Nanobody design against a Frankia plasmid stabilization protein

The surface covered by this nanobody lies across several β-strands of a plasmid stabilization protein from Frankia, taking in neighboring loops and a little helix. The target sequence may represent just one domain of that protein.

Target: MSDLYDVQWSRSARRAIAEELPESVASAVLKLATGPLREEPRRVGKPLHEPFDGLWSARRATYRVIYSIDDDKRLVMIEMVKRRRHSYRP

Starting nanobody: QVQLQESGGGLVQPGGSLRLSCAASGSTVSTSIVGWYRQAPGKQREPVAISLPSGTTKYAEPVKGRFTISRDNAQNKVYLQMNSLKPEDTAVYYCWLLSKYSPPDSWGQGTQVTVSS

Structure prediction before any mutation:
Amino acid sequence: MSDLYDVQWSRSARRAIAEELPESVASAVLKLATGPLREEPRRVGKPLHEPFDGLWSARRATYRVIYSIDDDKRLVMIEMVKRRRHSYRP
Amino acid sequence: QVQLQESGGGLVQPGGSLRLSCAASGSTVSTSIVGWYRQAPGKQREPVAISLPSGTTKYAEPVKGRFTISRDNAQNKVYLQMNSLKPEDTAVYYCWLLSKYSPPDSWGQGTQVTVSS
């Protein structure tokens, strides 16, 4: 049956996948989004605390995927893919 | 280094309006999670409003319908329009920003809002 969440992406997160992230990181984030986030978004990440209450973070390599969960709409919105440290190389 | 500068606070009568402004440098507002929180004397700080890159906004219950968060991506600013102000809204208001590239979350120095007759 359909207990899965829909996953949607902010424009910023879509651009990160398409253009900014290393290919291996983009692939890992896509695997997260097409599987575990749809199935168990509260298990695969951790809730953030003030001032980011209501947001969640899942780690992949040196990146974190920041998302929100709307149970009424069964929607996970991926808001940002955040680097842990700014790289010297563009 | 991200720097945030709040402005627009002041003394206002109950029922009045104020517009707070937050100028950001060292990071890009359009790709960041941004928001406002406030702290009244003797109280813990509390979230007021959040704006997500998706366009989603969220508000604390006491301010829903009265406050509106917005962005001006071209000027790299965040705003908080506060209408129908009440004495309970008296606090120092802080802008905050979480960017893709900066290591910690960032917030500014705050701007005082006082709602009093």

All structures and binding effects described here were estimated by computation, and none was tested experimentally. Residues are numbered sequentially along each chain, without an antibody numbering scheme. Each variant was made from the running best and compared with it, beginning with the starting nanobody, which could not be placed reliably on the target.

1. The first variant combined L52Y and T56I in CDR2 with L98E and P103S in CDR3, and its predicted affinity was far higher. A defined complex emerged, in which binder Y52 lay against target L55 and E79, and I56 gave target M77 a nonpolar partner. Binder E98 formed a salt bridge with target K82, which leucine could not have done, while S103 had no lasting contact. No single change could be credited, and all four entered the running best.

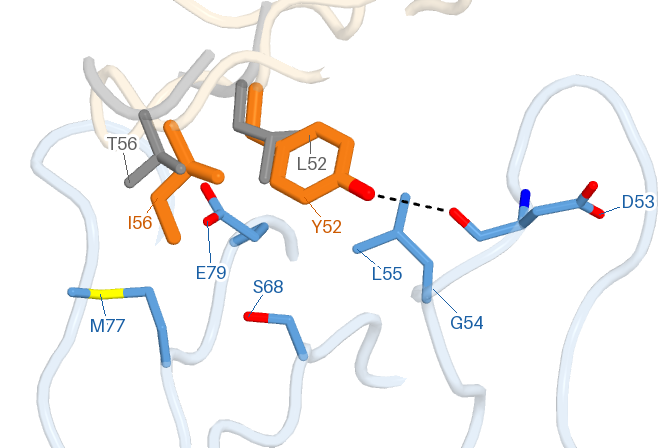
L52Y and T56I near target L55, M77 and E79, with old side chains in gray, new ones in orange and target residues in blue. Throughout, dashed lines are the polar contacts of just the one model drawn; the discussion ignores those that don't recur across predictions.

2. Next came Y52L in CDR2 with S102E and S103P in CDR3, which together were expected to help. Binder L52 met target L55 and E79 just as tyrosine had. Whereas S102 had only grazed target K82 and R83, E102 formed a salt bridge with R64, rested against K82, R83 and R84, and hydrogen-bonded to R83 backbone to backbone. Binder P103 brushed target K82, and framework P47 reached target P51. An acid among so many basic residues was the likeliest source of the gain, though it was not tested alone. This became the running best.

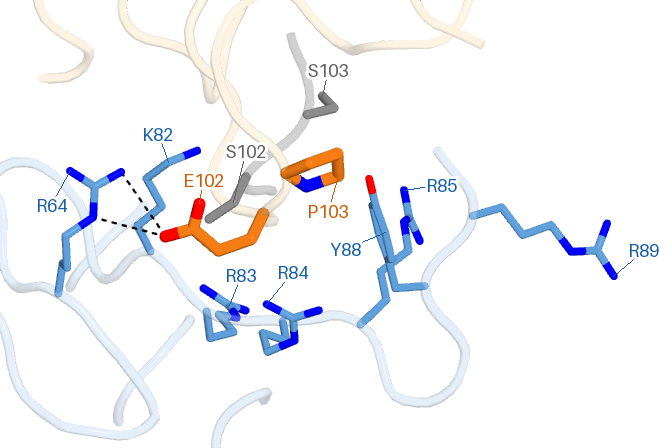
S102E and S103P beside target R64, K82, R83, R84 and R85.

3. With W96L, Y101Q and E102Q in CDR3, the nanobody was expected to be a much weaker binder. Position 96 moved from target H49 to P51 and F52. Binder Y101 had lain against target R83 and R85 and hydrogen-bonded to K82 through its backbone, but neither new glutamine held a steady contact, and the salt bridge to R64 disappeared. Losing an aromatic ring and a negative charge probably loosened the hold on this basic stretch. The changes were discarded.

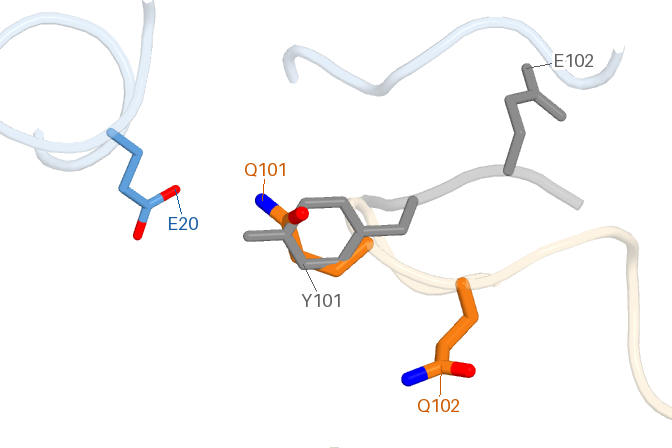
E102Q and Y101Q near target E20, with the old binder laid onto the new pose.

4. Combining S54V in CDR2 with E98Y, Y101D and P103S in CDR3 gave far lower predicted affinity, and no reliable complex remained. Valine lacked the hydroxyl that binder S54 could offer target E79. Tyrosine could not reproduce the salt bridges from binder E98 to target R64 and K82, and aspartate removed the ring at 101. Binder P103 had made only a glancing contact. With so much altered at once, the cause was unresolved, and the running best stood.

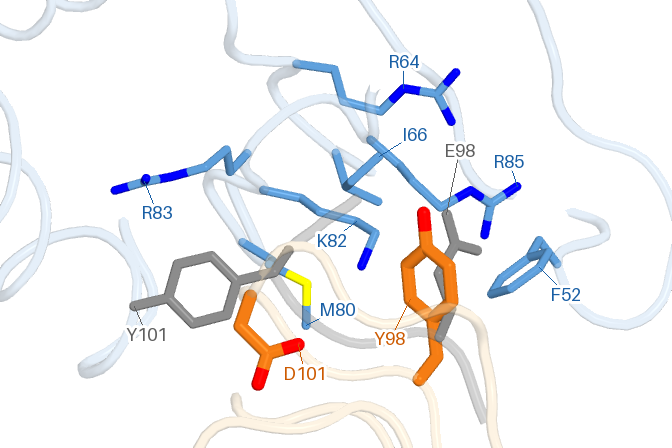
E98Y and Y101D among target F52, R64, I66, M80, K82, R83 and R85.

5. The single CDR3 change S99W was expected to hurt severely. Binder S99 had hydrogen-bonded to target K82 through its backbone, and the variant had no dependable binding position. Tryptophan has the same backbone groups, so its bulk was the likelier problem, perhaps keeping the loop from approaching the target strand. Serine was retained.

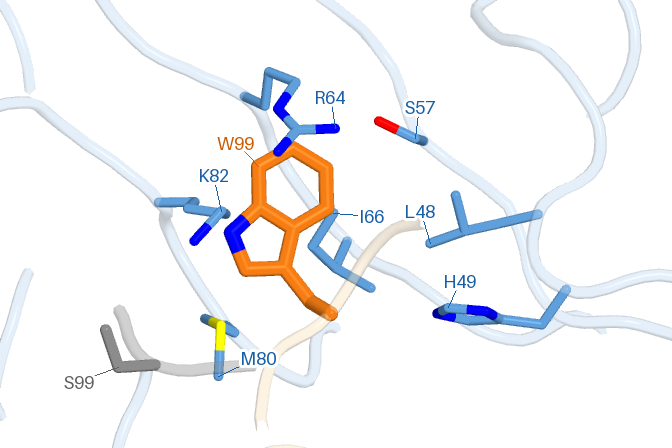
S99W laid onto the earlier design's pose, near target H49, R64, I66, M80 and K82.

6. A variant carrying I33Y in CDR1, L52V and K58R in CDR2, and K100R in CDR3 had much lower predicted affinity and could not be placed with confidence. Binder I33 had fitted against target I66 and M80, and L52 against L55 and E79. Binder K58 had contacted target F52 and the D53 backbone, while K100 had formed a salt bridge with E20. Both arginines preserved charge, which suggested that altered size or shape mattered somewhere in the set. None was kept.

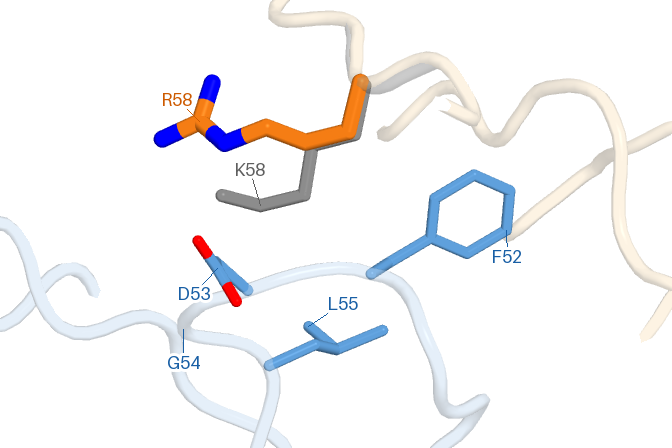
K58R laid onto the earlier design's pose, beside target F52, D53, G54 and L55.

7. T31Y and I33P in CDR1, together with L52T and P53S in CDR2, were expected to weaken binding greatly. Binder Y31 hydrogen-bonded to target R11, where threonine had skimmed S12 and M80, and both T52 and S53 gained hydrogen bonds to target E79. However, binder P33 met target L55 in place of I66 and M80. Binder I56 also lost target M77, K100 lost M80, and E102 no longer leaned on R83. The new polar contacts apparently failed to repay the lost packing, and the variant was dropped.

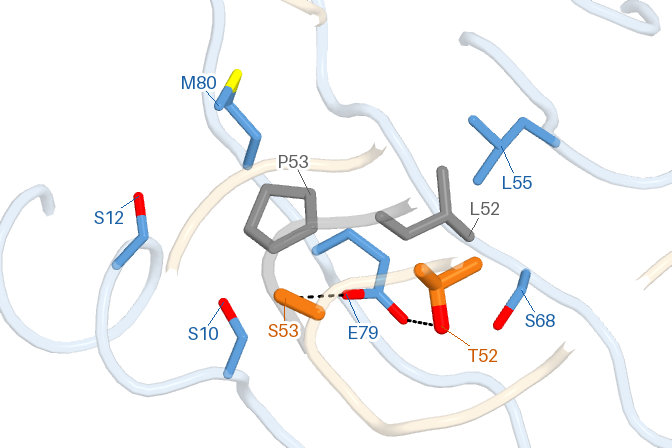
L52T and P53S near target S10, S12, L55, E79 and M80.

8. Predicted affinity was also far lower for T31S in CDR1, L52R and K58P in CDR2, and Y101F in CDR3. The nanobody shifted on the target. Binder F101 left target R83 and R85 for a largely nonpolar patch of L48, F52, R64, I66 and M80. Binder R52 kept target E79 but lost L55, P58 made no stable contact, and S31 remained marginal. Framework P47 and I50 both lost target F52. The relocated ring thus came with losses elsewhere, and the running best was unchanged.

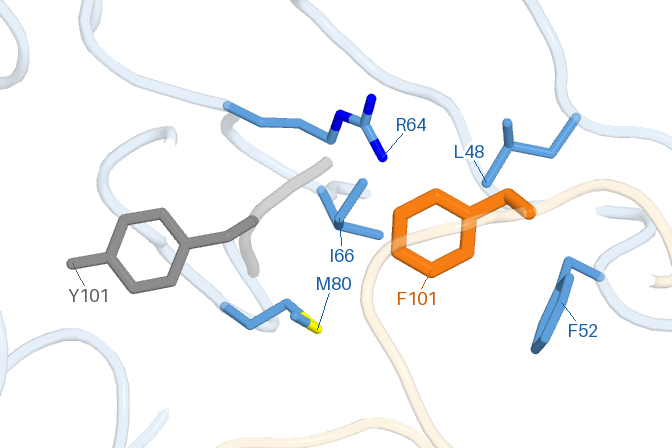
Y101F near target L48, F52, R64, I66 and M80, with the old binder laid onto the new pose.

9. L52Y, S54Y and K58L in CDR2, joined by E98W in CDR3, yielded what was expected to be a far weaker binder, with no trustworthy placement. Tyrosine at 52 had been accommodated in variant 1, so suspicion fell more on the others. They put a large ring where binder S54 met target M77 and E79, removed the amine near the D53 backbone, and eliminated the acid paired with R64 and K82. The set was rejected.

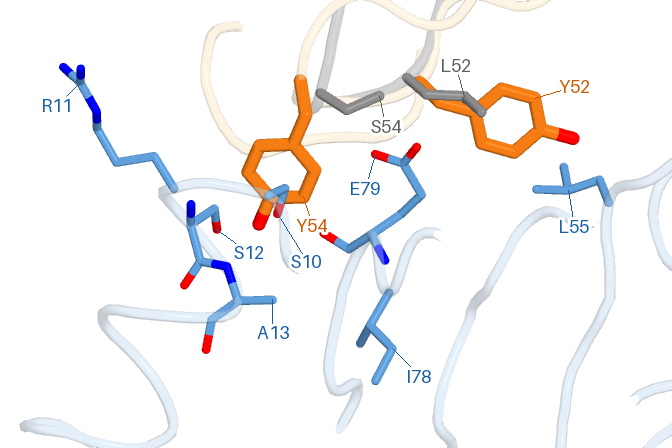
S54Y and L52Y laid onto the earlier design's pose, near target S10, S12, L55 and E79.

10. On its own, P53N in CDR2 was expected to hurt. Proline had rested against target E79, and asparagine hydrogen-bonded to that residue instead. Meanwhile binder I56 lost target M77, and E102 lost its packing against R83. The same losses had accompanied serine at 53 in variant 7, suggesting that the rigid proline helped seat the nanobody. Proline stayed.

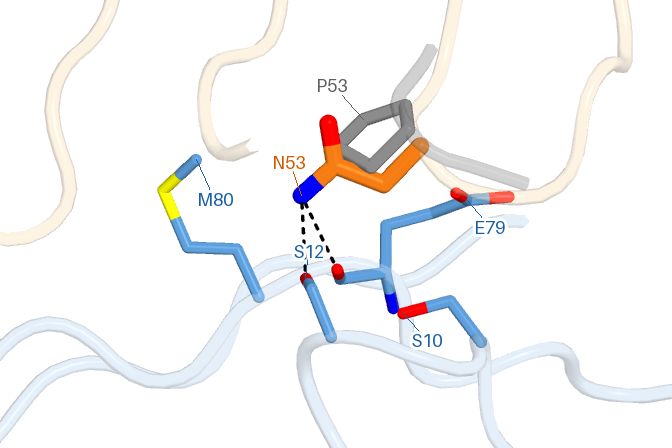
P53N beside target S10, S12, E79 and M80.

11. Shortening a CDR1 side chain with I33A lowered predicted affinity sharply and left no well-defined complex. Binder I33 had reached the nonpolar side chains of target I66 and M80, which a methyl group was probably too short to do. The tyrosine and proline variants had also fared badly, albeit with other changes, consistent with a need for a closely fitting aliphatic residue. Isoleucine was kept.

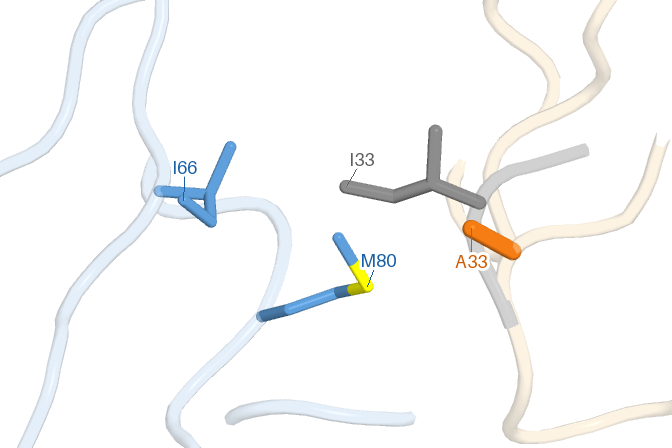
I33A facing target I66 and M80.

12. S54G in CDR2 was expected to hurt greatly, and the model no longer settled on a binding position. Binder S54 had touched target M77 and hydrogen-bonded to E79 through both backbone and side chain. Glycine removed the hydroxyl and probably made the loop more flexible. Because it added no bulk, crowding could not explain this result, which pointed to a useful role for serine itself. The change was discarded.

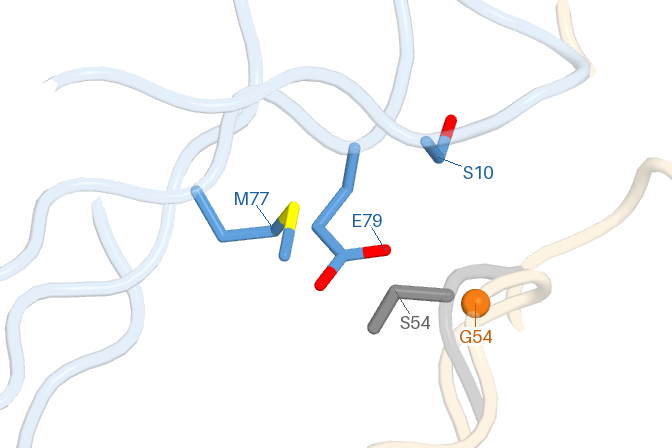
S54G laid onto the earlier design's pose, near target S10, M77 and E79.

13. With K58I alone in CDR2, predicted affinity fell steeply and the placement became unreliable. Lysine had laid its chain against target F52 and donated a hydrogen bond to the D53 backbone. Isoleucine was nonpolar but shorter, branched and without a side-chain donor. Arginine, proline and leucine had all appeared in weaker combinations, so the particular reach and amine of lysine may have mattered. It remained in the running best.

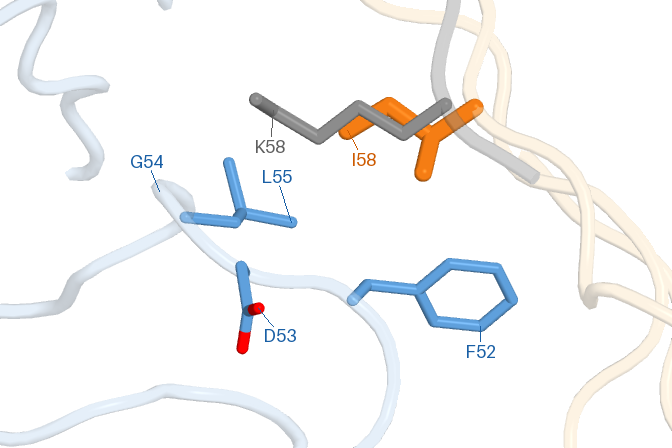
K58I beside target F52, D53, G54 and L55.

14. The CDR3 change P103S, now made by itself, was expected to give a stronger binder. Proline had just brushed target K82, and serine made no persistent contact, so the contacts did not explain the gain. Freeing the backbone next to binder E102 was one possibility. The result suggested that variant 2 had improved despite its proline and that P103S was not to blame in variant 4. This became the running best.

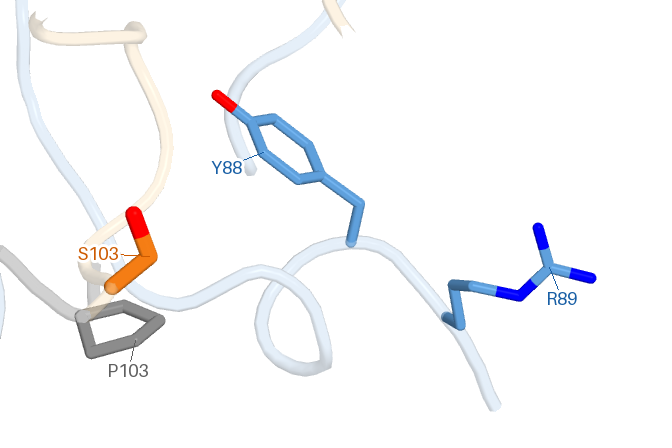
P103S near target Y88 and R89.

15. Made singly, Y101D in CDR3 gave far lower predicted affinity. Aspartate formed a salt bridge with target R85, against which tyrosine had packed, but the backbone hydrogen bond to K82 was lost. Binder T31 and P53 picked up target S12, while E98 lost its salt bridge to R64 and K100 lost its own to E20. A plausible charge pair therefore seemed to come at the cost of the wider CDR3 arrangement. Tyrosine was retained.

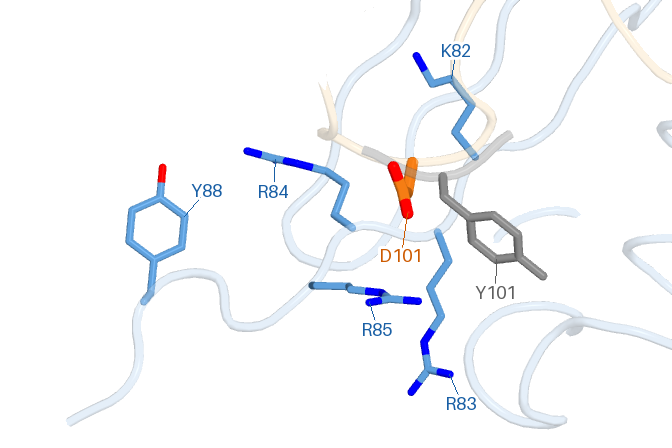
Y101D beside target K82, R83, R84, R85 and Y88.

16. K100P in CDR3 was expected to weaken binding. Proline kept the backbone hydrogen bond with target R83, packed against M80, and removed a positive charge that had sat close to R83. It also gave up the salt bridge to target E20, and binder E98 lost its hydrogen bond to target H49. The benefits of lysine apparently outweighed the nearby repulsion, and the running best stood.

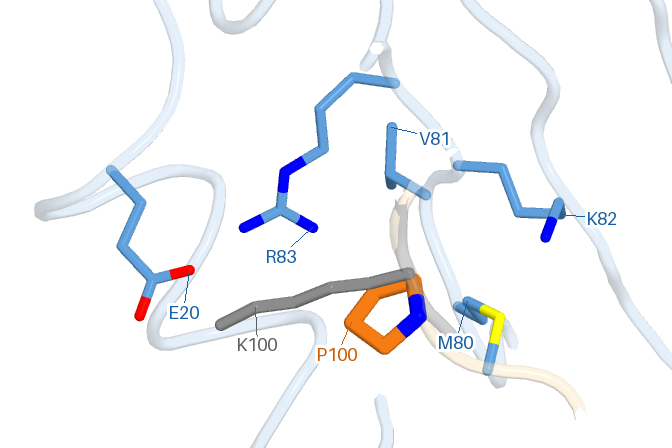
K100P near target E20, M80, K82 and R83.

17. For D105L in CDR3, predicted affinity was higher. Aspartate had made no steady contact, whereas leucine settled against the nonpolar ring of target P51. Binder I33 gained target F52, and framework Y37 packed against and hydrogen-bonded to target E50. In exchange, binder P47 lost target P51 and F52, and K58 lost F52. A hydrophobic side chain probably suited this loop better than an acid close to E50. The change was kept.

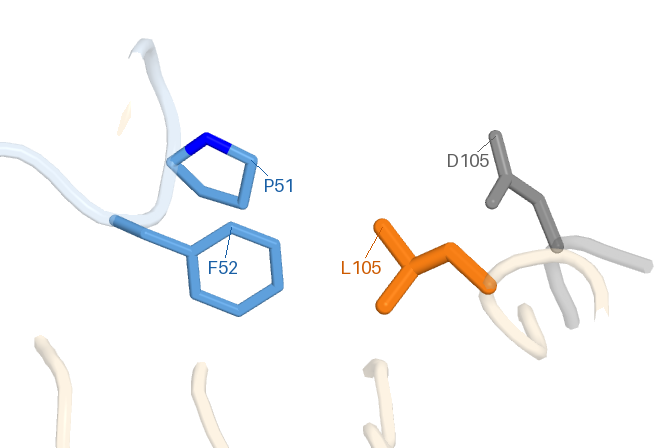
D105L beside target P51 and F52.

Variant 17 was the best design overall, with a confidently modeled interface and far higher predicted affinity than the start. It differed from the starting nanobody by T56I, L98E, S102E, P103S and D105L.

Final nanobody: QVQLQESGGGLVQPGGSLRLSCAASGSTVSTSIVGWYRQAPGKQREPVAISLPSGITKYAEPVKGRFTISRDNAQNKVYLQMNSLKPEDTAVYYCWLESKYESPLSWGQGTQVTVSS

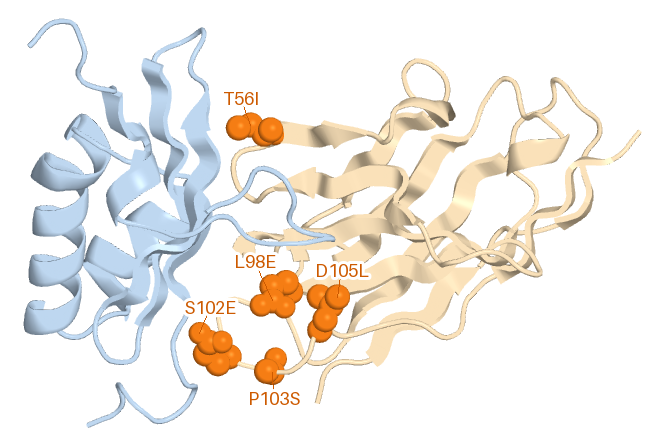
The whole final complex, with the target in pale blue, the binder in pale orange and side chains that differ from the start as orange spheres.

Against this target, the predictions favored a CDR3 that followed the backbone of K82 and R83 while matching the surrounding charges. On the binder, that meant acids at 98 and 102 for target K82 and R64, a small serine at 99, lysine at 100 for target E20, and tyrosine at 101 against R83 and R85. Serine was preferred to proline at 103. The support for the acids came only from combined changes.

Elsewhere, the predictions favored nonpolar binder residues: isoleucine at 33 for target F52 and M80, leucine at 105 for P51 and, with less direct evidence, W96 for P51 and F52, L52 for L55, and I56 for M77. Binder P53 and the hydroxyl of S54 suited target E79. Lysine was also favored at 58, although it had no steady contact in the final model.

The predictions argued against adding bulk at 99, trimming 33 or 54, and replacing the lysines at 58 and 100. They also disfavored exchanging P53 or Y101 for a new hydrogen bond or salt bridge, since those local gains came with lost contacts elsewhere in the interface.